A minibinder for the anti-sigma factor antagonist of Rubrobacter xylanophilus

Target sequence: MGILKVREEPGEVVVVGCEPGTALDAANSGELRERAGELLGRSSNLVFDMGGVTFLDSSAIGALVGLMRAARESGGDVRLARVGRDVRTIFELTRLDSVFGIYPSVAEAVRSFTESPGR

Starting binder sequence: SMNLIEVARRLKEARESGDKEEIEELAEEFKEVVEKSGSGDPEFERRVKAYSDRLIEYARKNR

Predicted complex (target, then binder):
Amino acid sequence: MGILKVREEPGEVVVVGCEPGTALDAANSGELRERAGELLGRSSNLVFDMGGVTFLDSSAIGALVGLMRAARESGGDVRLARVGRDVRTIFELTRLDSVFGIYPSVAEAVRSFTESPGR
Amino acid sequence: SMNLIEVARRLKEARESGDKEEIEELAEEFKEVVEKSGSGDPEFERRVKAYSDRLIEYARKNR
């Protein structure tokens, strides 16, 4: 059993999250890379819920960027919810906050697809 | 050595305080941490390098 929790939302959005207290790192971010095809087969409009993530390294960021790139190639997008301050800082320093749509809540991230559908 | 979260936090704080010696040290560490752990994503690595190199250049100027 992996660390990812996947659920479908109305409007053809898939929400991906982690167990609370997860350190998303090189030891487990491979699951995201391995399951990308499955997730995108369900929907190309994905929300990654960061609320369970207490730590994140460069391997995890690379996996998220890779998933976003693949979603956009399929006509959708990956949007992030509940990004903590420390992770937000990394994104701001590298300007990834201008690349990812980031939302305070999962509900807002899901709703964002109605307002700004992926391409 | 520091993890990615610690480096990013300290680098932001060093920028805000204007401590150029610390900025240079932390910017080098930021590149090293990402290179050592391997992101698997060339774009993220390029963004880290670009940001860090600009800060190193800034820190060395007028020292």

Every structure and effect reported here was computed by a predictive model, not measured.

1. The binder's I5M variant was set against the starting design, the first incumbent, and its predicted binding was indistinguishable. Ile5, in the first helix, had rested against the target's Phe55, Asp86, Val87 and Ile90. Methionine exchanged Val87 for Leu56 and kept the others, which suggested that this largely nonpolar patch could accept hydrophobic side chains of different shapes. Isoleucine was retained.

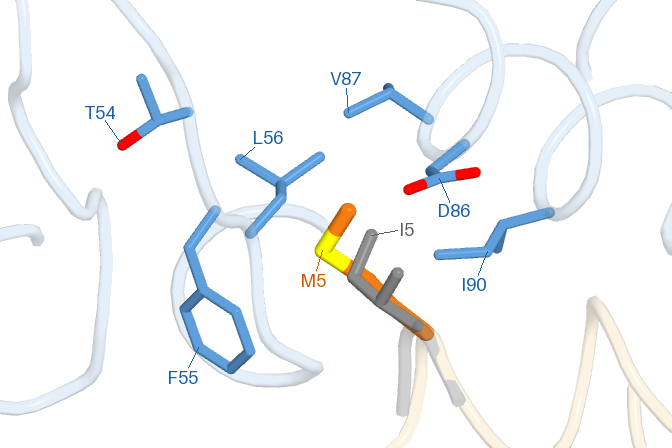
The I5M swap near target Phe55, Leu56, Val87 and Ile90, with the old side chain in gray, the new one in orange and target residues in blue. Dashes in these pictures mark polar contacts in a single prediction; the text goes by what most predictions agree on, which may be fewer bonds.

2. With R47A, affinity for the target was expected to decrease. Arg47, in the binder's third helix, had hydrogen-bonded to the backbone of target Thr94 and Arg95 while lying against Thr94 and Leu96. Alanine only grazed Thr94. Arginine offers both a long aliphatic stem and a hydrogen-donating tip, and the loss of either could have contributed. The swap was dropped.

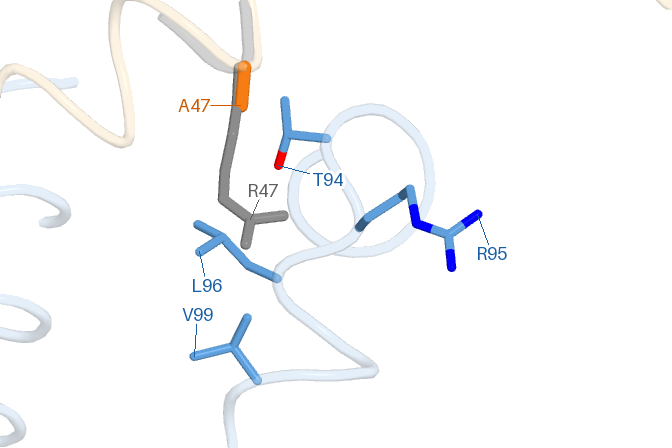
The R47A swap beside target Thr94, Arg95 and Leu96.

3. For the F44E variant, the computed strength of binding shrank sharply. Phe44, in the binder's third helix, had sat among the target's Ser58, Ile61, Ile90, Thr94 and Leu96. With glutamate the binder could not be placed reliably, so its new contacts were unknown. The cost of burying a charge in mostly hydrophobic surroundings was a likely cause, and phenylalanine stayed.

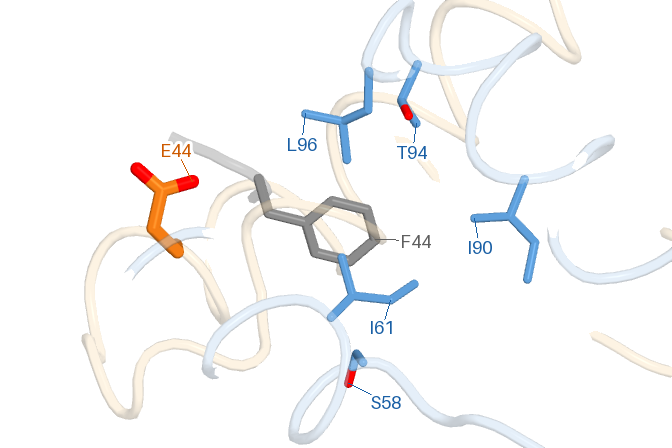
The F44E variant laid onto the earlier design's pose, with target Ser58, Ile61, Ile90, Thr94 and Leu96.

4. The model suggested that Y51M enhanced recognition of the target. Tyr51, in the binder's third helix, had leaned on target Leu93, which methionine only brushed. Binder Leu11 now met Leu93, while binder Phe44 lost target Ile90 and binder Arg47 no longer lay against target Thr94. The slimmer, flexible side chain may have let Leu93 settle against the binder's first helix, although these mixed changes did not establish a cause. The variant became the incumbent.

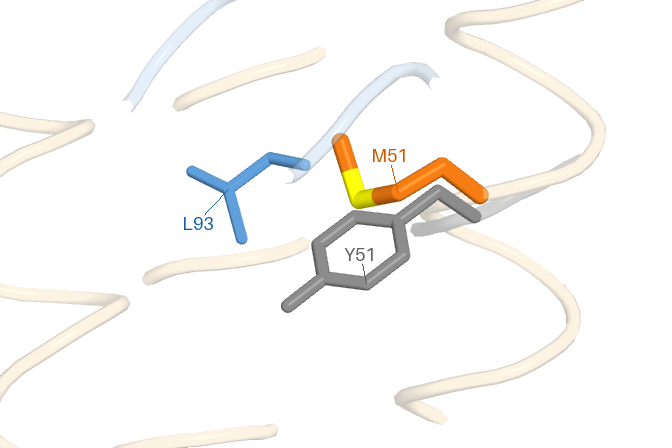
The Y51M swap beside target Leu93.

5. Compared with the new incumbent, the N3T variant was indistinguishable in predicted binding. Asn3, in the loop at the binder's amino terminus, had touched target Phe55. Threonine found no lasting partner, and binder Ile5 also slipped away from target Ile90. Neither contact appeared essential in this setting, and the swap was not kept.

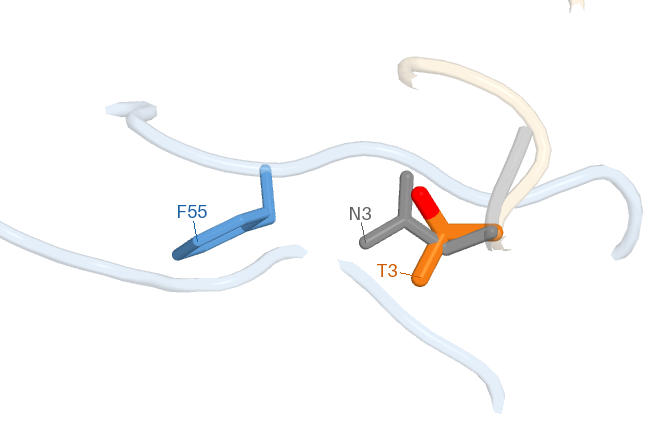
The N3T swap beside target Phe55.

6. With L55Y, affinity was predicted to stay put. The binder's Leu55, in the third helix, had made no stable contact with the target, whereas the longer tyrosine reached target Leu93. An added contact thus did not necessarily bring an advantage, and the incumbent stood.

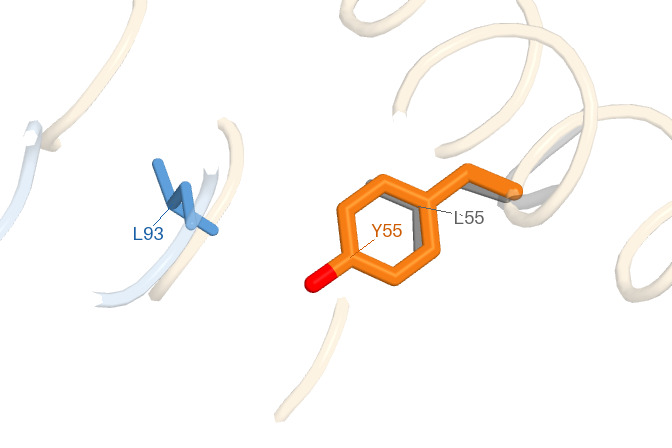
The L55Y swap beside target Leu93.

7. For the F44L variant, the modelled strength of binding shrank. The incumbent's Phe44 touched target Ser58, Ile61, Thr94 and Leu96, and leucine held only Ser58 and Ile61. A new backbone hydrogen bond between binder Val34 and target Ser58 did not make up the difference. Leucine was hydrophobic but apparently too small to span the site, and it was set aside.

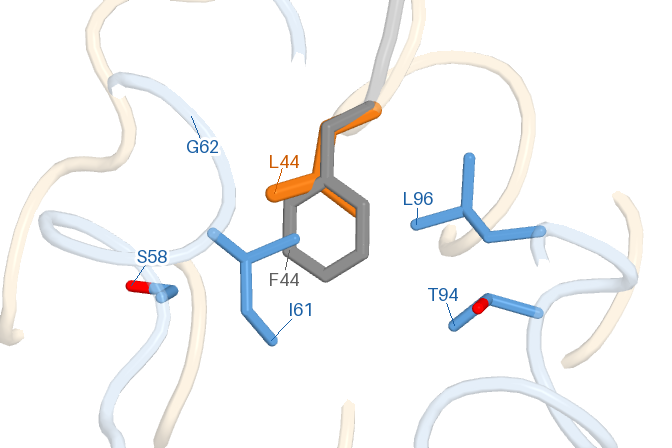
The F44L swap among target Ser58, Ile61, Thr94 and Leu96.

8. The model indicated that F44I hindered recognition of the target. Isoleucine kept target Ile61 and picked up Val65, but gave up Ser58, Thr94 and Leu96. Binder Val34 gained a backbone hydrogen bond to target Ser58 and binder Ser37 met target Asp57, while binder Asp41 drew away from target Gly62 and Val65. A branched aliphatic group again seemed a poor substitute for the broad ring, and Phe44 remained.

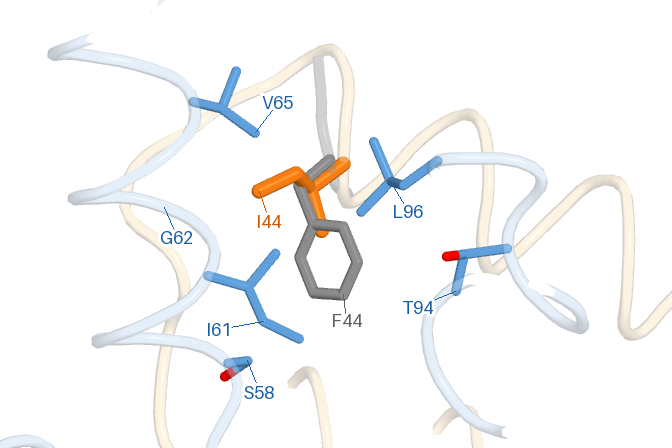
The F44I swap among target Ser58, Ile61, Val65, Thr94 and Leu96.

9. The M51N variant was set against the incumbent, and its predicted binding was inferior. Binder Met51 had only skimmed target Leu93, and asparagine made similarly faint contact with Leu93, Thr94 and Arg95. The contacts therefore explained little. Possibly the polar amide was partly shielded from water without gaining a hydrogen bond in return. Methionine was carried forward.

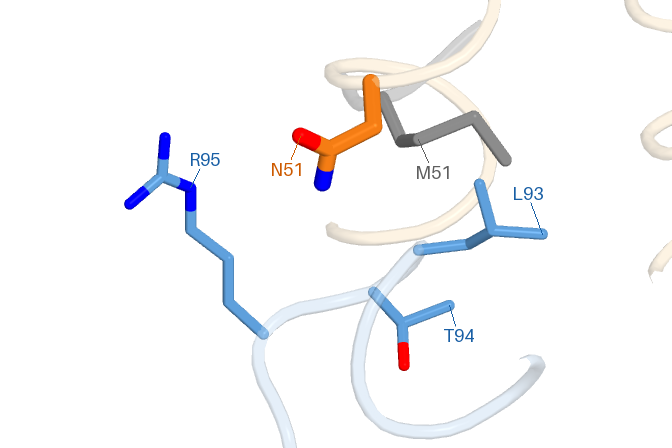
The M51N swap near target Leu93, Thr94 and Arg95.

10. In the case of S39A, affinity was expected to fall. Ser39, in the loop between the binder's second and third helices, had formed a backbone hydrogen bond with target Arg33 and nestled against Ser58. Alanine preserved the bond but shifted to target Ser59. The serine hydroxyl may have helped to shape or solvate the loop, and serine was kept.

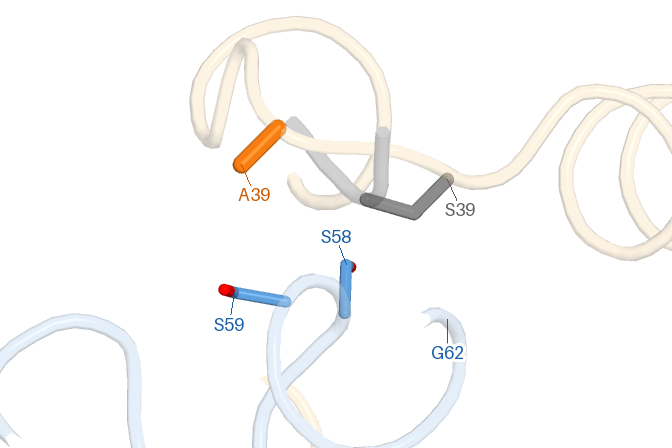
The S39A swap near target Ser58, Ser59 and Gly62.

11. For the A8V variant, predicted binding weakened. Ala8, in the binder's first helix, had fitted against target Ile90, and valine reached Thr89 as well. Elsewhere binder Arg9 met target Asp86, binder Met51 closed on target Leu93, and binder Arg54 hydrogen-bonded to that leucine's backbone. However, binder Ile5, Leu11 and Lys12 lost their respective contacts with target Ile90, Leu93 and Thr89. The added bulk probably disturbed the seating of the helix, and alanine stayed.

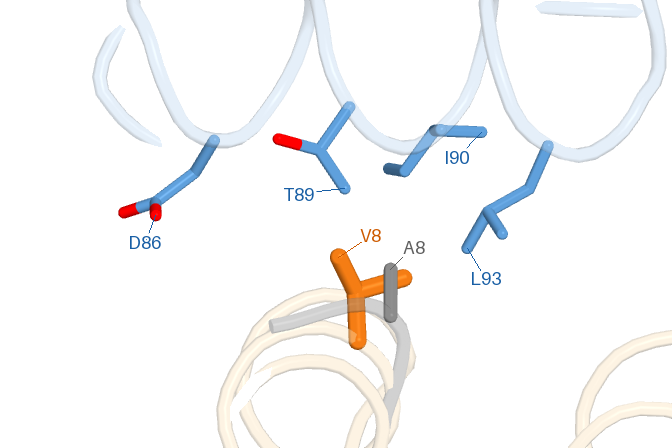
The A8V swap near target Asp86, Thr89, Ile90 and Leu93.

12. The model suggested that I5E severely hindered recognition of the target. Binder Ile5 had lain against target Phe55, Asp86, Val87 and Ile90, but the glutamate variant yielded no trustworthy arrangement of the complex. Since methionine had been tolerated, charge was the likelier problem than shape: a carboxylate would have faced nonpolar side chains and the like charge of Asp86. The swap was discarded.

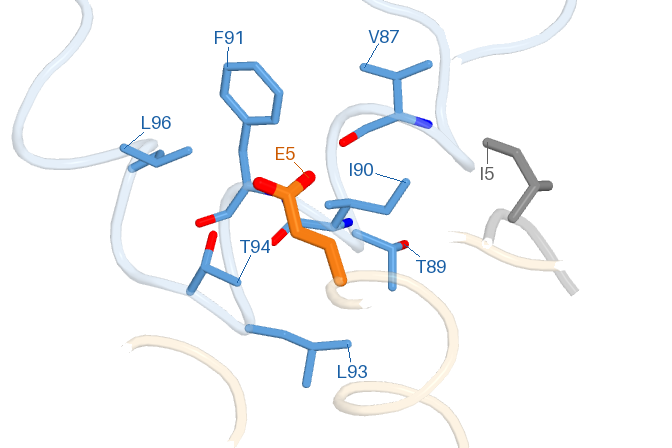
The I5E variant laid onto the earlier design's pose, with target Val87, Thr89, Ile90 and Leu93.

13. The D41S variant was weighed against the incumbent, and its predicted binding was superior. Asp41, in the loop before the binder's third helix, had touched target Gly62 and Val65 and formed a salt bridge with Arg69. Serine kept only Gly62, so the contacts alone did not explain the gain. Exposed salt bridges often contribute little, and a small neutral residue may have been cheaper to strip of water at this surface. This design, carrying Y51M+D41S, became the incumbent.

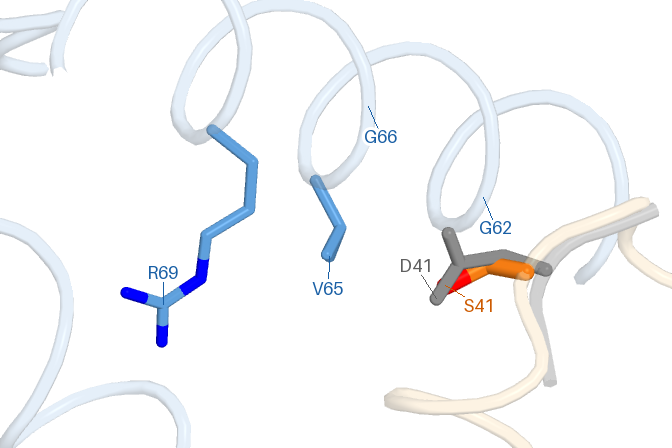
The D41S swap near target Gly62, Val65 and Arg69.

14. With F44H, affinity was predicted to decrease greatly. Binder Phe44 had still bridged target Ser58, Ile61, Thr94 and Leu96, whereas histidine left the binder without a dependable placement. Imidazole is aromatic, but smaller and much more polar than a phenyl ring. Together with the earlier swaps here, this implied that the site needed both size and hydrophobicity. The incumbent was unchanged.

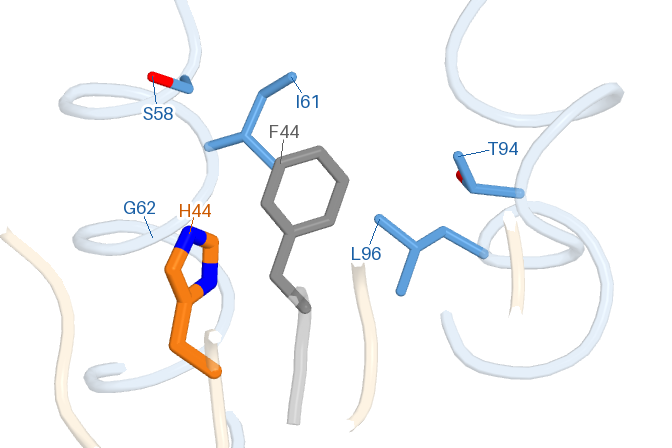
The F44H variant laid onto the earlier design's pose, with target Ser58, Ile61, Thr94 and Leu96.

15. For the F30Y variant, the computed strength of binding shrank markedly. Phe30, in the binder's second helix, had pressed against target Thr94. Tyrosine met target Leu93 instead, and binder Arg47 lost its hydrogen bond to the backbone of target Arg95. There was perhaps no room or polar partner for the added hydroxyl, so that the ring moved and unsettled its surroundings. Phenylalanine was retained.

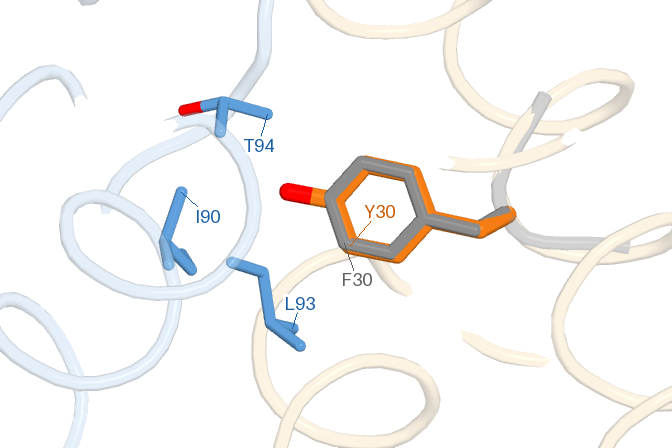
The F30Y swap near target Ile90, Leu93 and Thr94.

16. According to the model, I5M, now made on the Y51M+D41S incumbent, did not affect recognition of the target. Binder Ile5 touched target Phe55, Asp86 and Ile90 in this design. Methionine traded Ile90 for Leu56, and the salt bridge from binder Arg9 to target Asp86 disappeared. As in the first step, one nonpolar contact seemed to stand in for another, and the swap was not adopted.

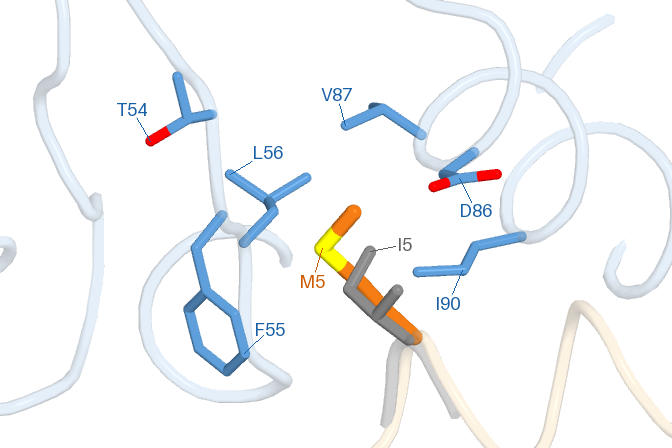
The I5M swap near target Phe55, Leu56, Asp86 and Ile90.

17. The R15L variant was set against the incumbent, and the two could not be told apart in predicted binding. Arg15, in the binder's first helix, had scarcely reached target Leu93, and the same was true of leucine, although binder Ile5 regained target Val87. The position appeared too peripheral for the loss of its charge to matter. Arginine remained.

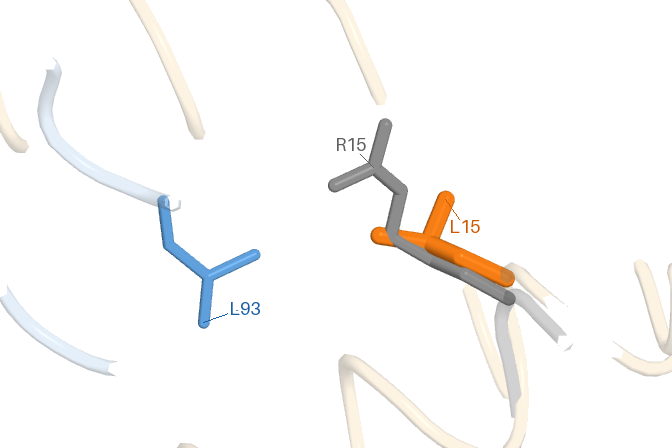
The R15L swap beside target Leu93.

18. With D53N, affinity was expected to hold steady. Neither aspartate nor asparagine at this position in the binder's third helix made a persistent contact with the target. The result was consistent with a charge lying outside the interface, and the incumbent was kept.

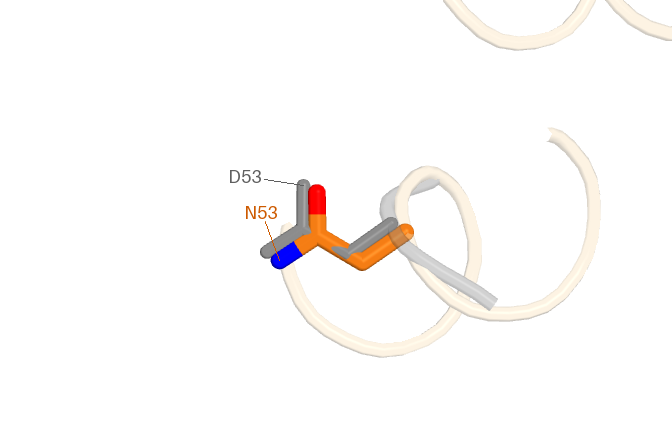
The D53N swap, with no target residue close enough to be drawn.

19. For the L55Y variant, this time made on the Y51M+D41S incumbent, the predicted strength of binding persisted. Tyrosine again reached target Leu93 where the binder's leucine had lacked a regular partner, and binder Arg54 gained a hydrogen bond to the Leu93 backbone. These additions may only have repaid the cost of displacing water, and the swap was left out.

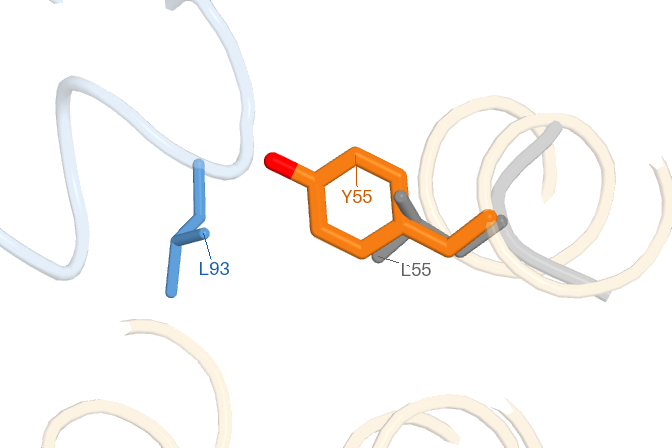
The L55Y swap, shown with target Leu93.

The best design overall was Y51M+D41S. Its predicted binding was far better than that of the starting design, and its interface was modelled with confidence.

Final binder sequence: SMNLIEVARRLKEARESGDKEEIEELAEEFKEVVEKSGSGSPEFERRVKAMSDRLIEYARKNR

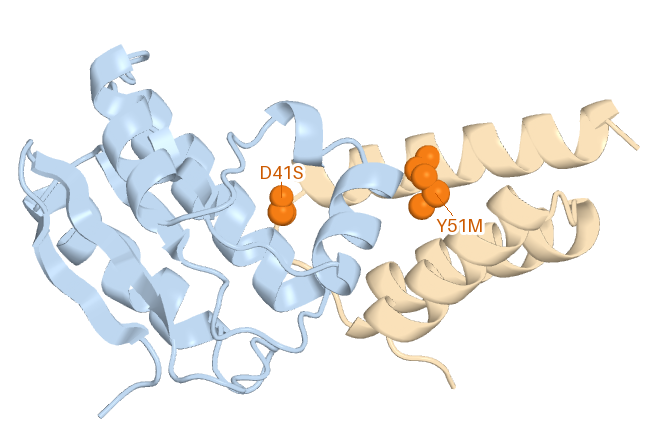
The whole final complex, with the target in pale blue, the binder in pale orange and the side chains that differ from the start as orange spheres.

The predictions favored a closely fitted hydrophobic center. Binder position 44 was best served by phenylalanine, spanning target Ser58, Ile61, Thr94 and Leu96. Smaller aliphatic residues did worse there, and histidine or glutamate far worse. Binder position 30 strongly preferred phenylalanine to tyrosine against target Thr94. Along the binder's first helix, position 5 accepted isoleucine or methionine but not glutamate, and position 8 favored the small alanine over valine opposite target Ile90.

Around that center, the predictions favored arginine at binder position 47, long enough to hydrogen-bond to the backbone of target Thr94 and Arg95. They also favored serines at binder loop positions 39 and 41, facing target Ser58 and Gly62, and methionine over tyrosine or asparagine at binder position 51, near target Leu93. The swaps at binder positions 3, 15, 53 and 55 made little difference, even when they added contacts. The changes to avoid, on these predictions, were charge or polarity at the hydrophobic positions, extra bulk where the first helix lay close to the target, and any shortening of the binder's Phe44 or Arg47.